Refining a nanobody against a winged helix-turn-helix protein

The nanobody in this tutorial covers a surface of helices, strands and loops on a winged helix-turn-helix domain-containing protein from Betaproteobacteria. Nonpolar, polar and charged side chains all lie within the patch.

Target sequence: MKARTLVTQRLYFGLKAIDLRAATGRVLSRVVGLPPERARVSARHLRQDFGVDTVQGNTLVEQLVAEGLLEPPGELQADYGVTERFVEYASARVVEPLPRERARQLLVHACELATRVNGQWTHNPLEIEAVAPFGCYMSRDRQLAELPLGIVVRPRARRARWGRAQTKSDGAREIRAQFRELSSFIHVRMVNDTRRLPRPFAVAFHADSPALVASPSSHPA

Starting nanobody: QVKLQESGGGLVQPGGSLRLSCASSVPIYTFFFLGWYRQAPGKQRELVAGINLLGIKRYADSVKGRFTISRDDAKNTVFLQMNSLTTEDTAVYYCNAQEYIGRTKTNYWGQGTQVTVSS

Folding the sequences together gives this model.
């Protein structure tokens, strides 16, 4: 089971990380020792354990279902099923926000990964044109809730001629997974052009530009 | 519109020090690259020092160990600390910033600041 990390100052379903972990823990205590098919909880118990009223609870339950933490009731089942993803939240580590220096180190690793991906012999029809942080990275904050990365992909000029061809959809999924594996703080936005990235953003890696190369023939007029 | 303004140039004796500043009209964390170039009379403009948004630094071989580039994102300013200056460092120093707009890398240049090293 993949370890889940929650950030202390980030809100999840309207709750702080520590409160969410406590509330999900209370829910799980109701189903301790039950087999998965009987690990179910009522909306009323969910409201009690999250400390919310009926209106707030309806919204919360909808969000939890939409995010895969709860299975909705079936035709013959009135209660909500607790999922493995719900258990991940209840057992999550709660950590401090990401310091900007650490975000910069993660960004260095992401740019190194992009270089490695582009240099590998592969059936993947895509390569990485750019890596571009956006969102809260572009703020002046010293502490960040996440590292949102734009990954700009393009067709790969060199590709394997024999063996199984990989689709663009599968190739994009593979690349996304590689960046997500770097850190639970990383949130990937895949696009095919930097102009499609949420603004503001900055380009940290570009396949056609070495990071510190400038043309000596460019002069002020 | 992006404007870069250099300051801190002047006349200094060999072995002396100067600190150049480049103030940006826009946040500097938006730039792919920030750097200092110099051009002596009759010579081509050359890169002196650069820093990217990751904080990775590069120096010309002739200035390694003597010059230090740094950035202050809160002040929108990039600096070049120049120590142990020699007459060969005499040049106009230009601030450069580069960003991507779509697929195009755009260069912005300051107007330059004169550094003269002489007895």
């Amino acid at each position: 089971m993949k370890a889940r990390t929650l950030v202390t100052q980030r809100l999840y379903f309207g709750l702080k990380a520590i409160d969410l972990r406590a509330a999900t823990g209370r829910v799980l205590s109701r189903v301790v020792g039950l087999p998965p098919e009987r690990a179910r909880v009522s909306a009323r118990h969910l409201r009690q354990d999250f400390g919310v009223d009926t209106v707030q609870g309806n919204t919360l339950v909808e969000q939890l279902v939409a995010e895969g933490l709860l299975e909705p009731p079936g035709e013959l089942q009135a209660d909500y099923g607790v999922t493995e993803r719900f258990v991940e939240y209840a057992s999550a580590r709660v950590v401090e926000p990401l310091p900007r220096e650490r975000a910069r180190q993660l960004l260095v690793h992401a740019c190194e990964l992009a270089t490695r991906v582009n240099g590998q012999w592969t059936h993947n029809p895509l390569e990485i044109e750019a890596v571009a942080p956006f969102g809260c990275y572009m703020s002046r904050d010293r502490q960040l809730a996440e590292l949102p990365l734009g990954i700009v992909v393009r067709p790969r000029a060199r590709r394997a001629r024999w063996g199984r061809a990989q689709t663009k959809s599968d190739g994009a999924r593979e690349i996304r997974a590689q960046f997500r594996e770097l850190s639970s703080f990383i949130h990937v936005r895949m696009v095919n052009d930097t102009r499609r990235l949420p603004r503001p953003f900055a380009v940290a890696f570009h396949a056609d530009s070495p990071a510190l190369v400038a043309s000596p023939s460019s002069h002020p007029a | 519109q992006v404007k870069l303004q250099e300051s801190g140039g002047g006349l200094v004796q060999p072995g002396g020090s100067l600190r150049l500043s480049c103030a940006s009209s826009v946040p500097i964390y938006t730039f792919f690259f920030l750097g200092w170039y110099r051009q002596a009379p009759g010579k081509q403009r050359e890169l002196v020092a650069g820093i990217n948004l990751l904080g990775i630094k590069r120096y010309a071989d002739s200035v390694k160990g003597r010059f230090t580039i740094s950035r202050d994102d809160a002040k929108n300013t990039v600096f070049l600390q120049m120590n142990s200056l020699t007459t060969e460092d005499t040049a106009v120093y230009y601030c450069n910033a580069q960003e991507y707009i779509g697929r195009t890398k755009t260069n912005y240049w300051g107007q330059g600041t004169q550094v003269t090293v002489s007895s």

All structures here are models, and each gain, loss or lack of change in binding is computed rather than measured. Each step mutates the template, the best design so far. Numbering is sequential along each chain, with no antibody scheme, and residues belong to the nanobody unless assigned to the target.

Step 1 makes G102R in CDR3, where the glycine backbone hydrogen-bonds to target Thr194. The variant comes out behind in the prediction. It has no reliable placement, perhaps because this turn has little room for a long side chain.

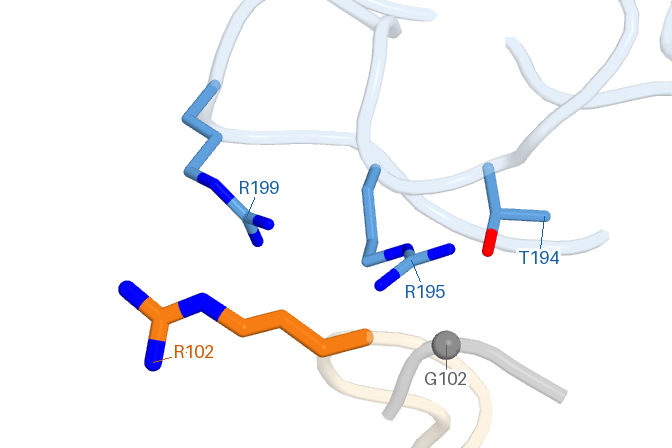
G102R near target Thr194 and Arg195, with the old residue gray, the new one orange and the target's residues blue. Only one of the repeated predictions is pictured each time, with dashes for its possible hydrogen bonds; the discussion ignores those that don't recur across predictions.

Step 2 pairs R58K with R103N. Arg58 rests on target Leu212, while Arg103 forms salt bridges with target Glu129 and Asp193 and bonds to the backbone of target Asn192. The prediction is essentially unchanged. Lys58 has no steady partner, Asn103 only grazes the surface and Phe32 loses some packing, so the salt bridges appear dispensable.

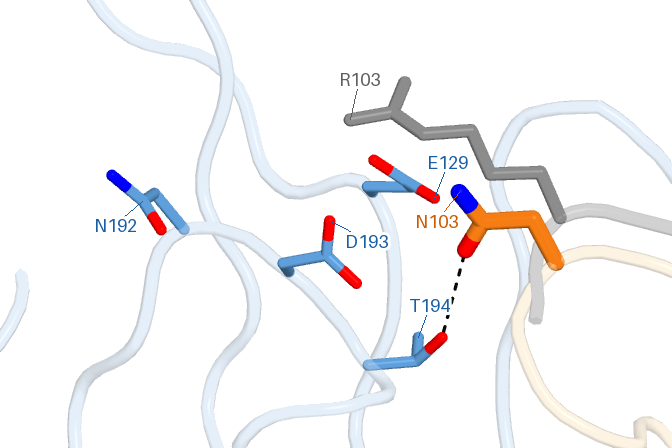
R103N beside target Glu129, Asn192 and Asp193.

Step 3 combines R58V, at the contact with target Leu212, and Y100G, whose tyrosine lies against target Val203 and His206 and hydrogen-bonds to target Ser209. The calculation disfavors the pair. No dependable complex emerges; losing both ring and hydroxyl is a plausible cause, though valine may contribute.

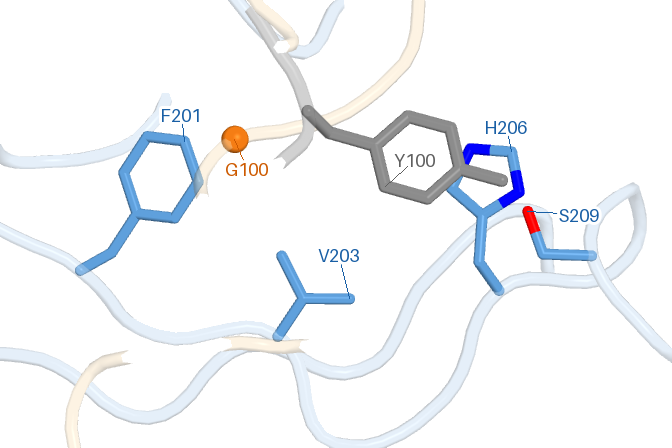
Y100G near target Val203, His206 and Ser209.

In step 4, R58I and K105H replace the arginine on target Leu212 and a lysine hydrogen-bonded to target Ser209. This design falls behind in the prediction. Its placement is uncertain, and histidine may be too short to keep the lysine's bond.

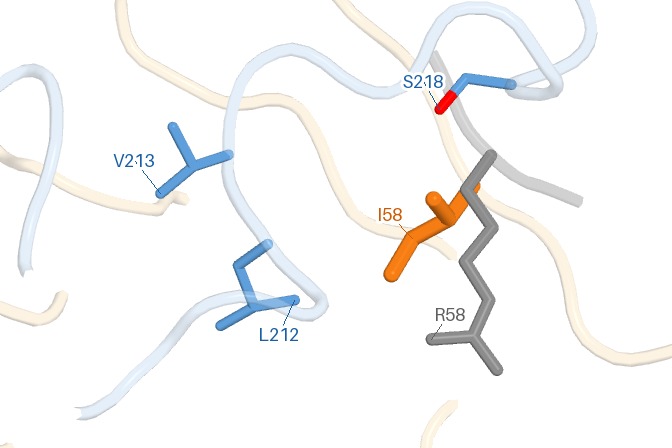
R58I beside target Leu212 and Val213.

Step 5 introduces L54P and R103S. Leu54 in CDR2 meets a target helix at Leu107, Val108 and Cys111, and Arg103 holds its salt bridges. The calculation strongly favors the pair, which becomes the template. Pro54 keeps target Leu107 and Val108, while Ser103 just brushes target Thr194. Elsewhere, Tyr29 gains a backbone hydrogen bond to target Tyr137, Thr30 reaches target Ala202 and Ile56 meets target Val108. Proline may stiffen CDR2 in a shape that suits the helix, but neither mutation is tested alone.

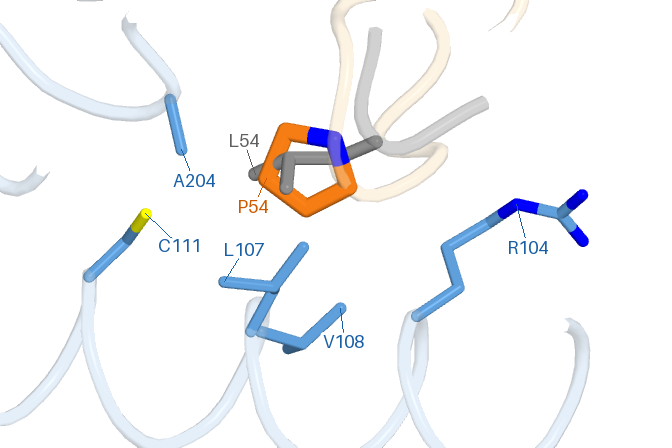
L54P against target Leu107, Val108 and Cys111.

Step 6 tries G55F, at a glycine with no steady target contact, and R58K, over target Leu212. The result is far behind in the prediction. Lys58 keeps that contact, Phe55 finds no partner and Ile56 leaves target Val108. The loop may need glycine's flexibility to position its neighbor.

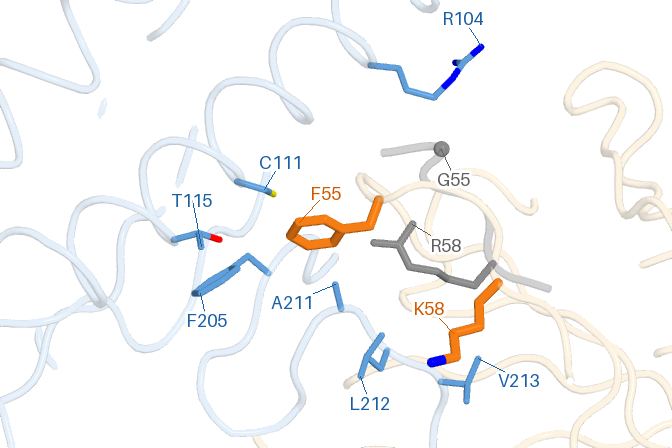
G55F and R58K, with target Cys111, Phe205 and Leu212.

Step 7 makes L53R and I56D, at residues touching target Ala204 and Val108, respectively. The calculation strongly disfavors them and yields no trustworthy pose. Burying charges against these nonpolar residues is probably costly.

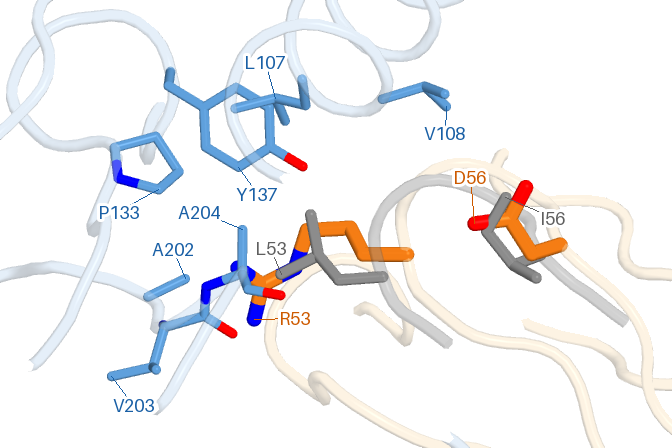
L53R and I56D overlaid on the earlier pose, near target Val108 and Ala204.

Step 8 tests F32L alone. The CDR1 phenylalanine spans target Val203, Ala204, Phe205, His206 and Ser209. Leucine comes out far behind in the prediction, with no settled placement. Being hydrophobic seems insufficient here, and the target strand probably needs a broad, flat ring.

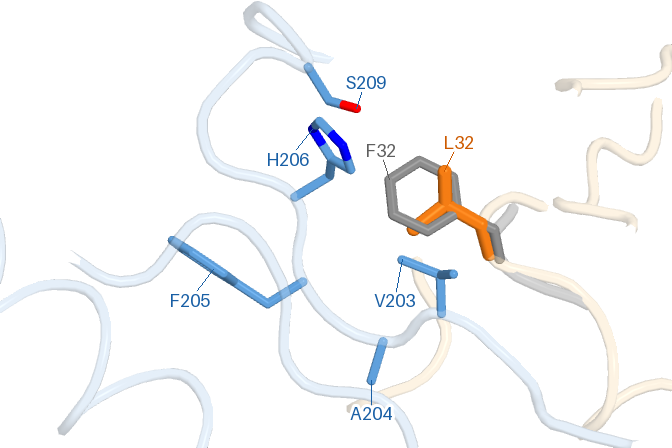
F32L beside target Val203, Phe205 and His206.

Step 9 changes the same ring with F32Y and adds Y29L. Tyr29 touches target Tyr137 and hydrogen-bonds to the target backbone at Met138 and Ser139. The calculation finds little difference, so the template stays. Tyr32 keeps most of the strand contacts, consistent with a need for an aromatic ring. Leu29 lies against target Tyr137 and Met138, and Leu53 gains packing as Thr30 loses it.

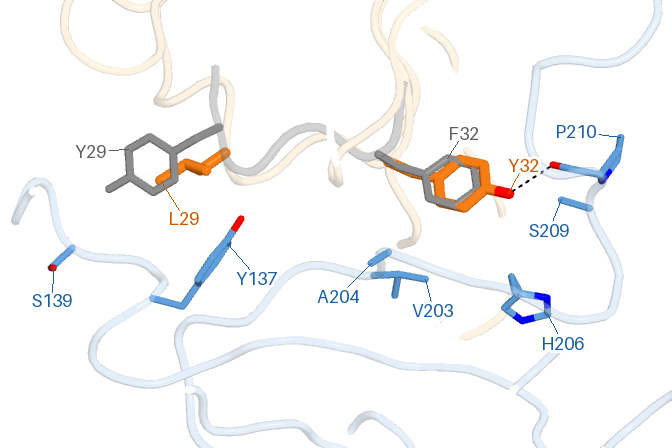
F32Y and Y29L, with target Tyr137, Val203 and His206.

Step 10 applies R58L to the contact with target Leu212. The prediction stays about level, and the mutation is not kept. The pose shifts but leucine touches the same partner, suggesting that this contact needs no positive charge.

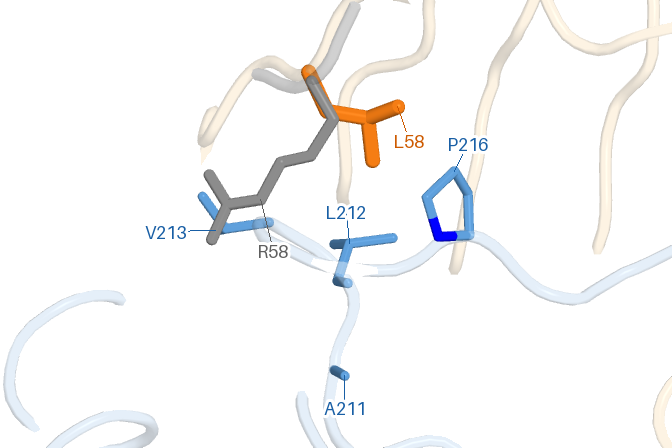
R58L beside target Leu212 and Val213.

Step 11 joins L53R, at the leucine on target Ala204, with G102F, at the glycine now skimming target Thr194. The pair is heavily disfavored by the calculation and cannot be placed reliably. Both buried charge and a crowded turn could contribute.

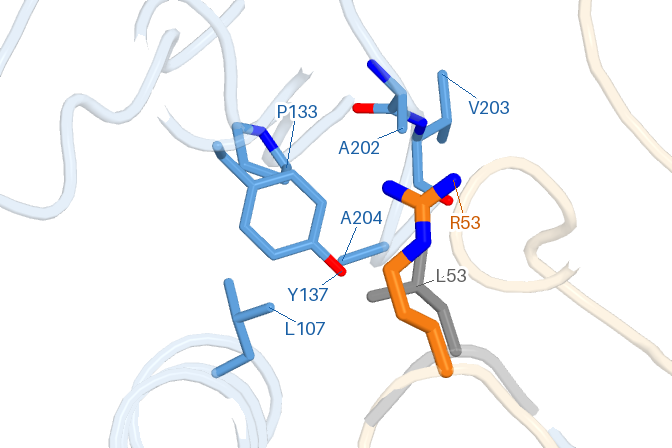
L53R overlaid on the earlier pose, near target Pro133, Ala202 and Ala204.

In step 12, Y29L and F32I replace the rings on target Tyr137 and on the target strand around Val203. The variant lands far behind in the prediction, without a clear pose. Since Leu29 is tolerated alongside Tyr32, loss of the aromatic ring at 32 is the likelier cause.

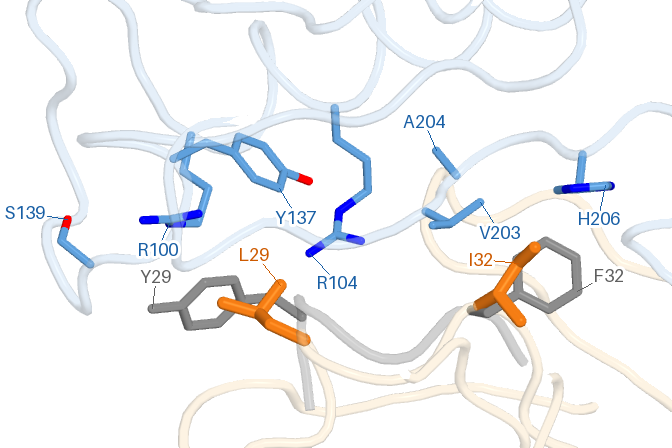
F32I and Y29L, with target Tyr137, Val203 and Ala204.

Step 13 makes P54E and S103T. Pro54 sits on target Leu107 and Val108, and Ser103 lightly touches target Thr194. The calculation strongly disfavors this design and leaves its position unresolved. Glutamate would free the backbone and put charge on a nonpolar patch, plausibly a greater disturbance than threonine's extra methyl group.

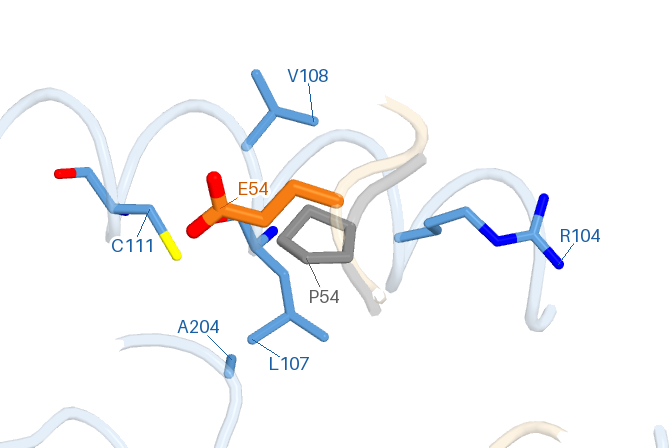
P54E overlaid on the earlier pose, near target Leu107 and Val108.

Step 14 couples Y100T, at the ring on target Val203 and His206, with S103Q, near target Thr194. In the prediction it trails far behind. No convincing complex forms, and as in step 3, suspicion falls on the missing tyrosine, although that change is not isolated.

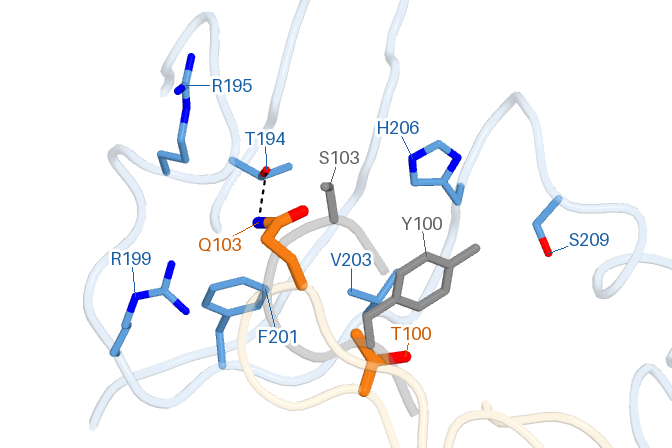
Y100T and S103Q, with target Thr194, Val203 and His206.

Step 15 tests Y29M, replacing the tyrosine that bonds to the target from Tyr137 to Ser139. Methionine comes out ahead in the prediction and enters the template. It nestles against target Tyr137 and Met138 in a shifted pose. Leu53 gains target Pro133 and Ala202, while Thr30 loses its packing and Arg58 leaves target Leu212. A flexible nonpolar chain may let the nanobody settle more comfortably than the hydrogen-bonded ring does.

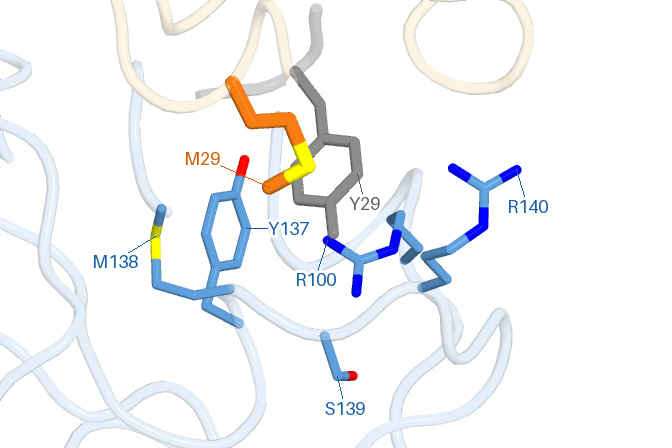
Y29M beside target Tyr137, Met138 and Ser139.

Step 16 combines F32Y, on the target strand, with I56E, whose isoleucine touches target Val108 and Leu212. The calculation disfavors the combination. Tyr32 again keeps most contacts, and Trp109 picks up target Pro220, but Glu56, still on target Val108, lies close to target Glu112. Repulsion between the two acids is the likely problem.

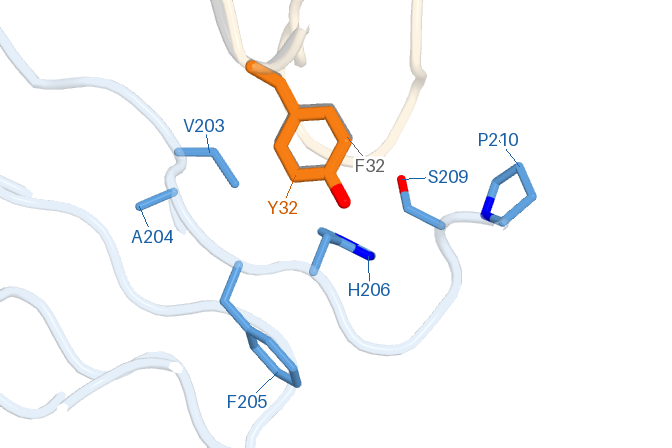
F32Y beside target Val203, Phe205 and Ser209.

Step 17 makes L53V and R58Y. Leu53 contacts target Pro133, Ala202 and Ala204, and Arg58 now touches target Val213. The pair is favored by the calculation and is carried forward. As the pose shifts, Val53 keeps both alanines, Tyr58 rests on target Leu212, and hydrogen bonds form from the Gly102 backbone to target Thr194 and from Ser103 to target Glu129. The two mutations may together reseat CDR2 in a way that also helps CDR3.

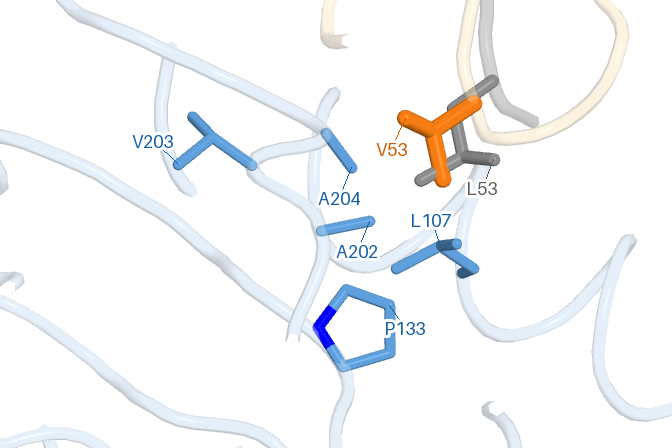
L53V near target Pro133, Ala202 and Ala204.

This template is the best design overall. It carries Y29M, L53V, L54P, R58Y and R103S, has a confidently modelled interface and comes out far ahead of the start in the prediction.

Final nanobody: QVKLQESGGGLVQPGGSLRLSCASSVPIMTFFFLGWYRQAPGKQRELVAGINVPGIKYYADSVKGRFTISRDDAKNTVFLQMNSLTTEDTAVYYCNAQEYIGSTKTNYWGQGTQVTVSS

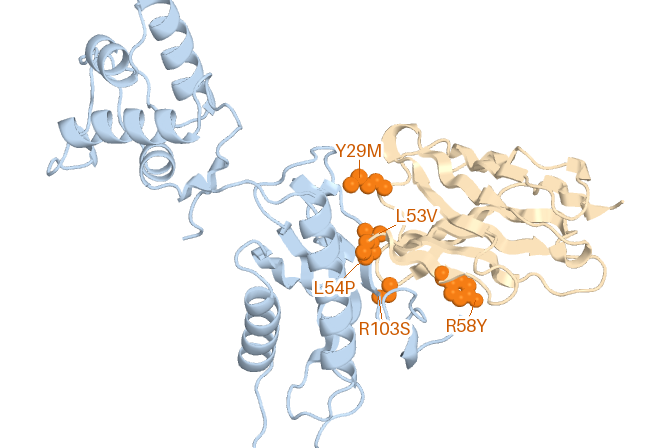
The final complex, with the target pale blue, the nanobody pale orange and the mutated side chains as orange spheres.

Against this target, the predictions favor a largely nonpolar interface built on aromatic rings at nanobody positions 32 and 100, which cover the target strand from Val203 to His206. Around them, the preferred combination has flexible Met29 on target Met138, compact Val53 on the strand's alanines, Pro54 and Ile56 on the helix, and Tyr58 joining Phe33 and Asn52 on target Leu212. Hydrogen bonds from Gly102, Ser103 and Lys105 complete the site, with no apparent need for the original salt bridges. Although much of the evidence comes from paired mutations, the predictions argue against removing the ring at 32 or 100, placing charge at 53, 54 or 56, and replacing Gly55 or Gly102 with bulky residues.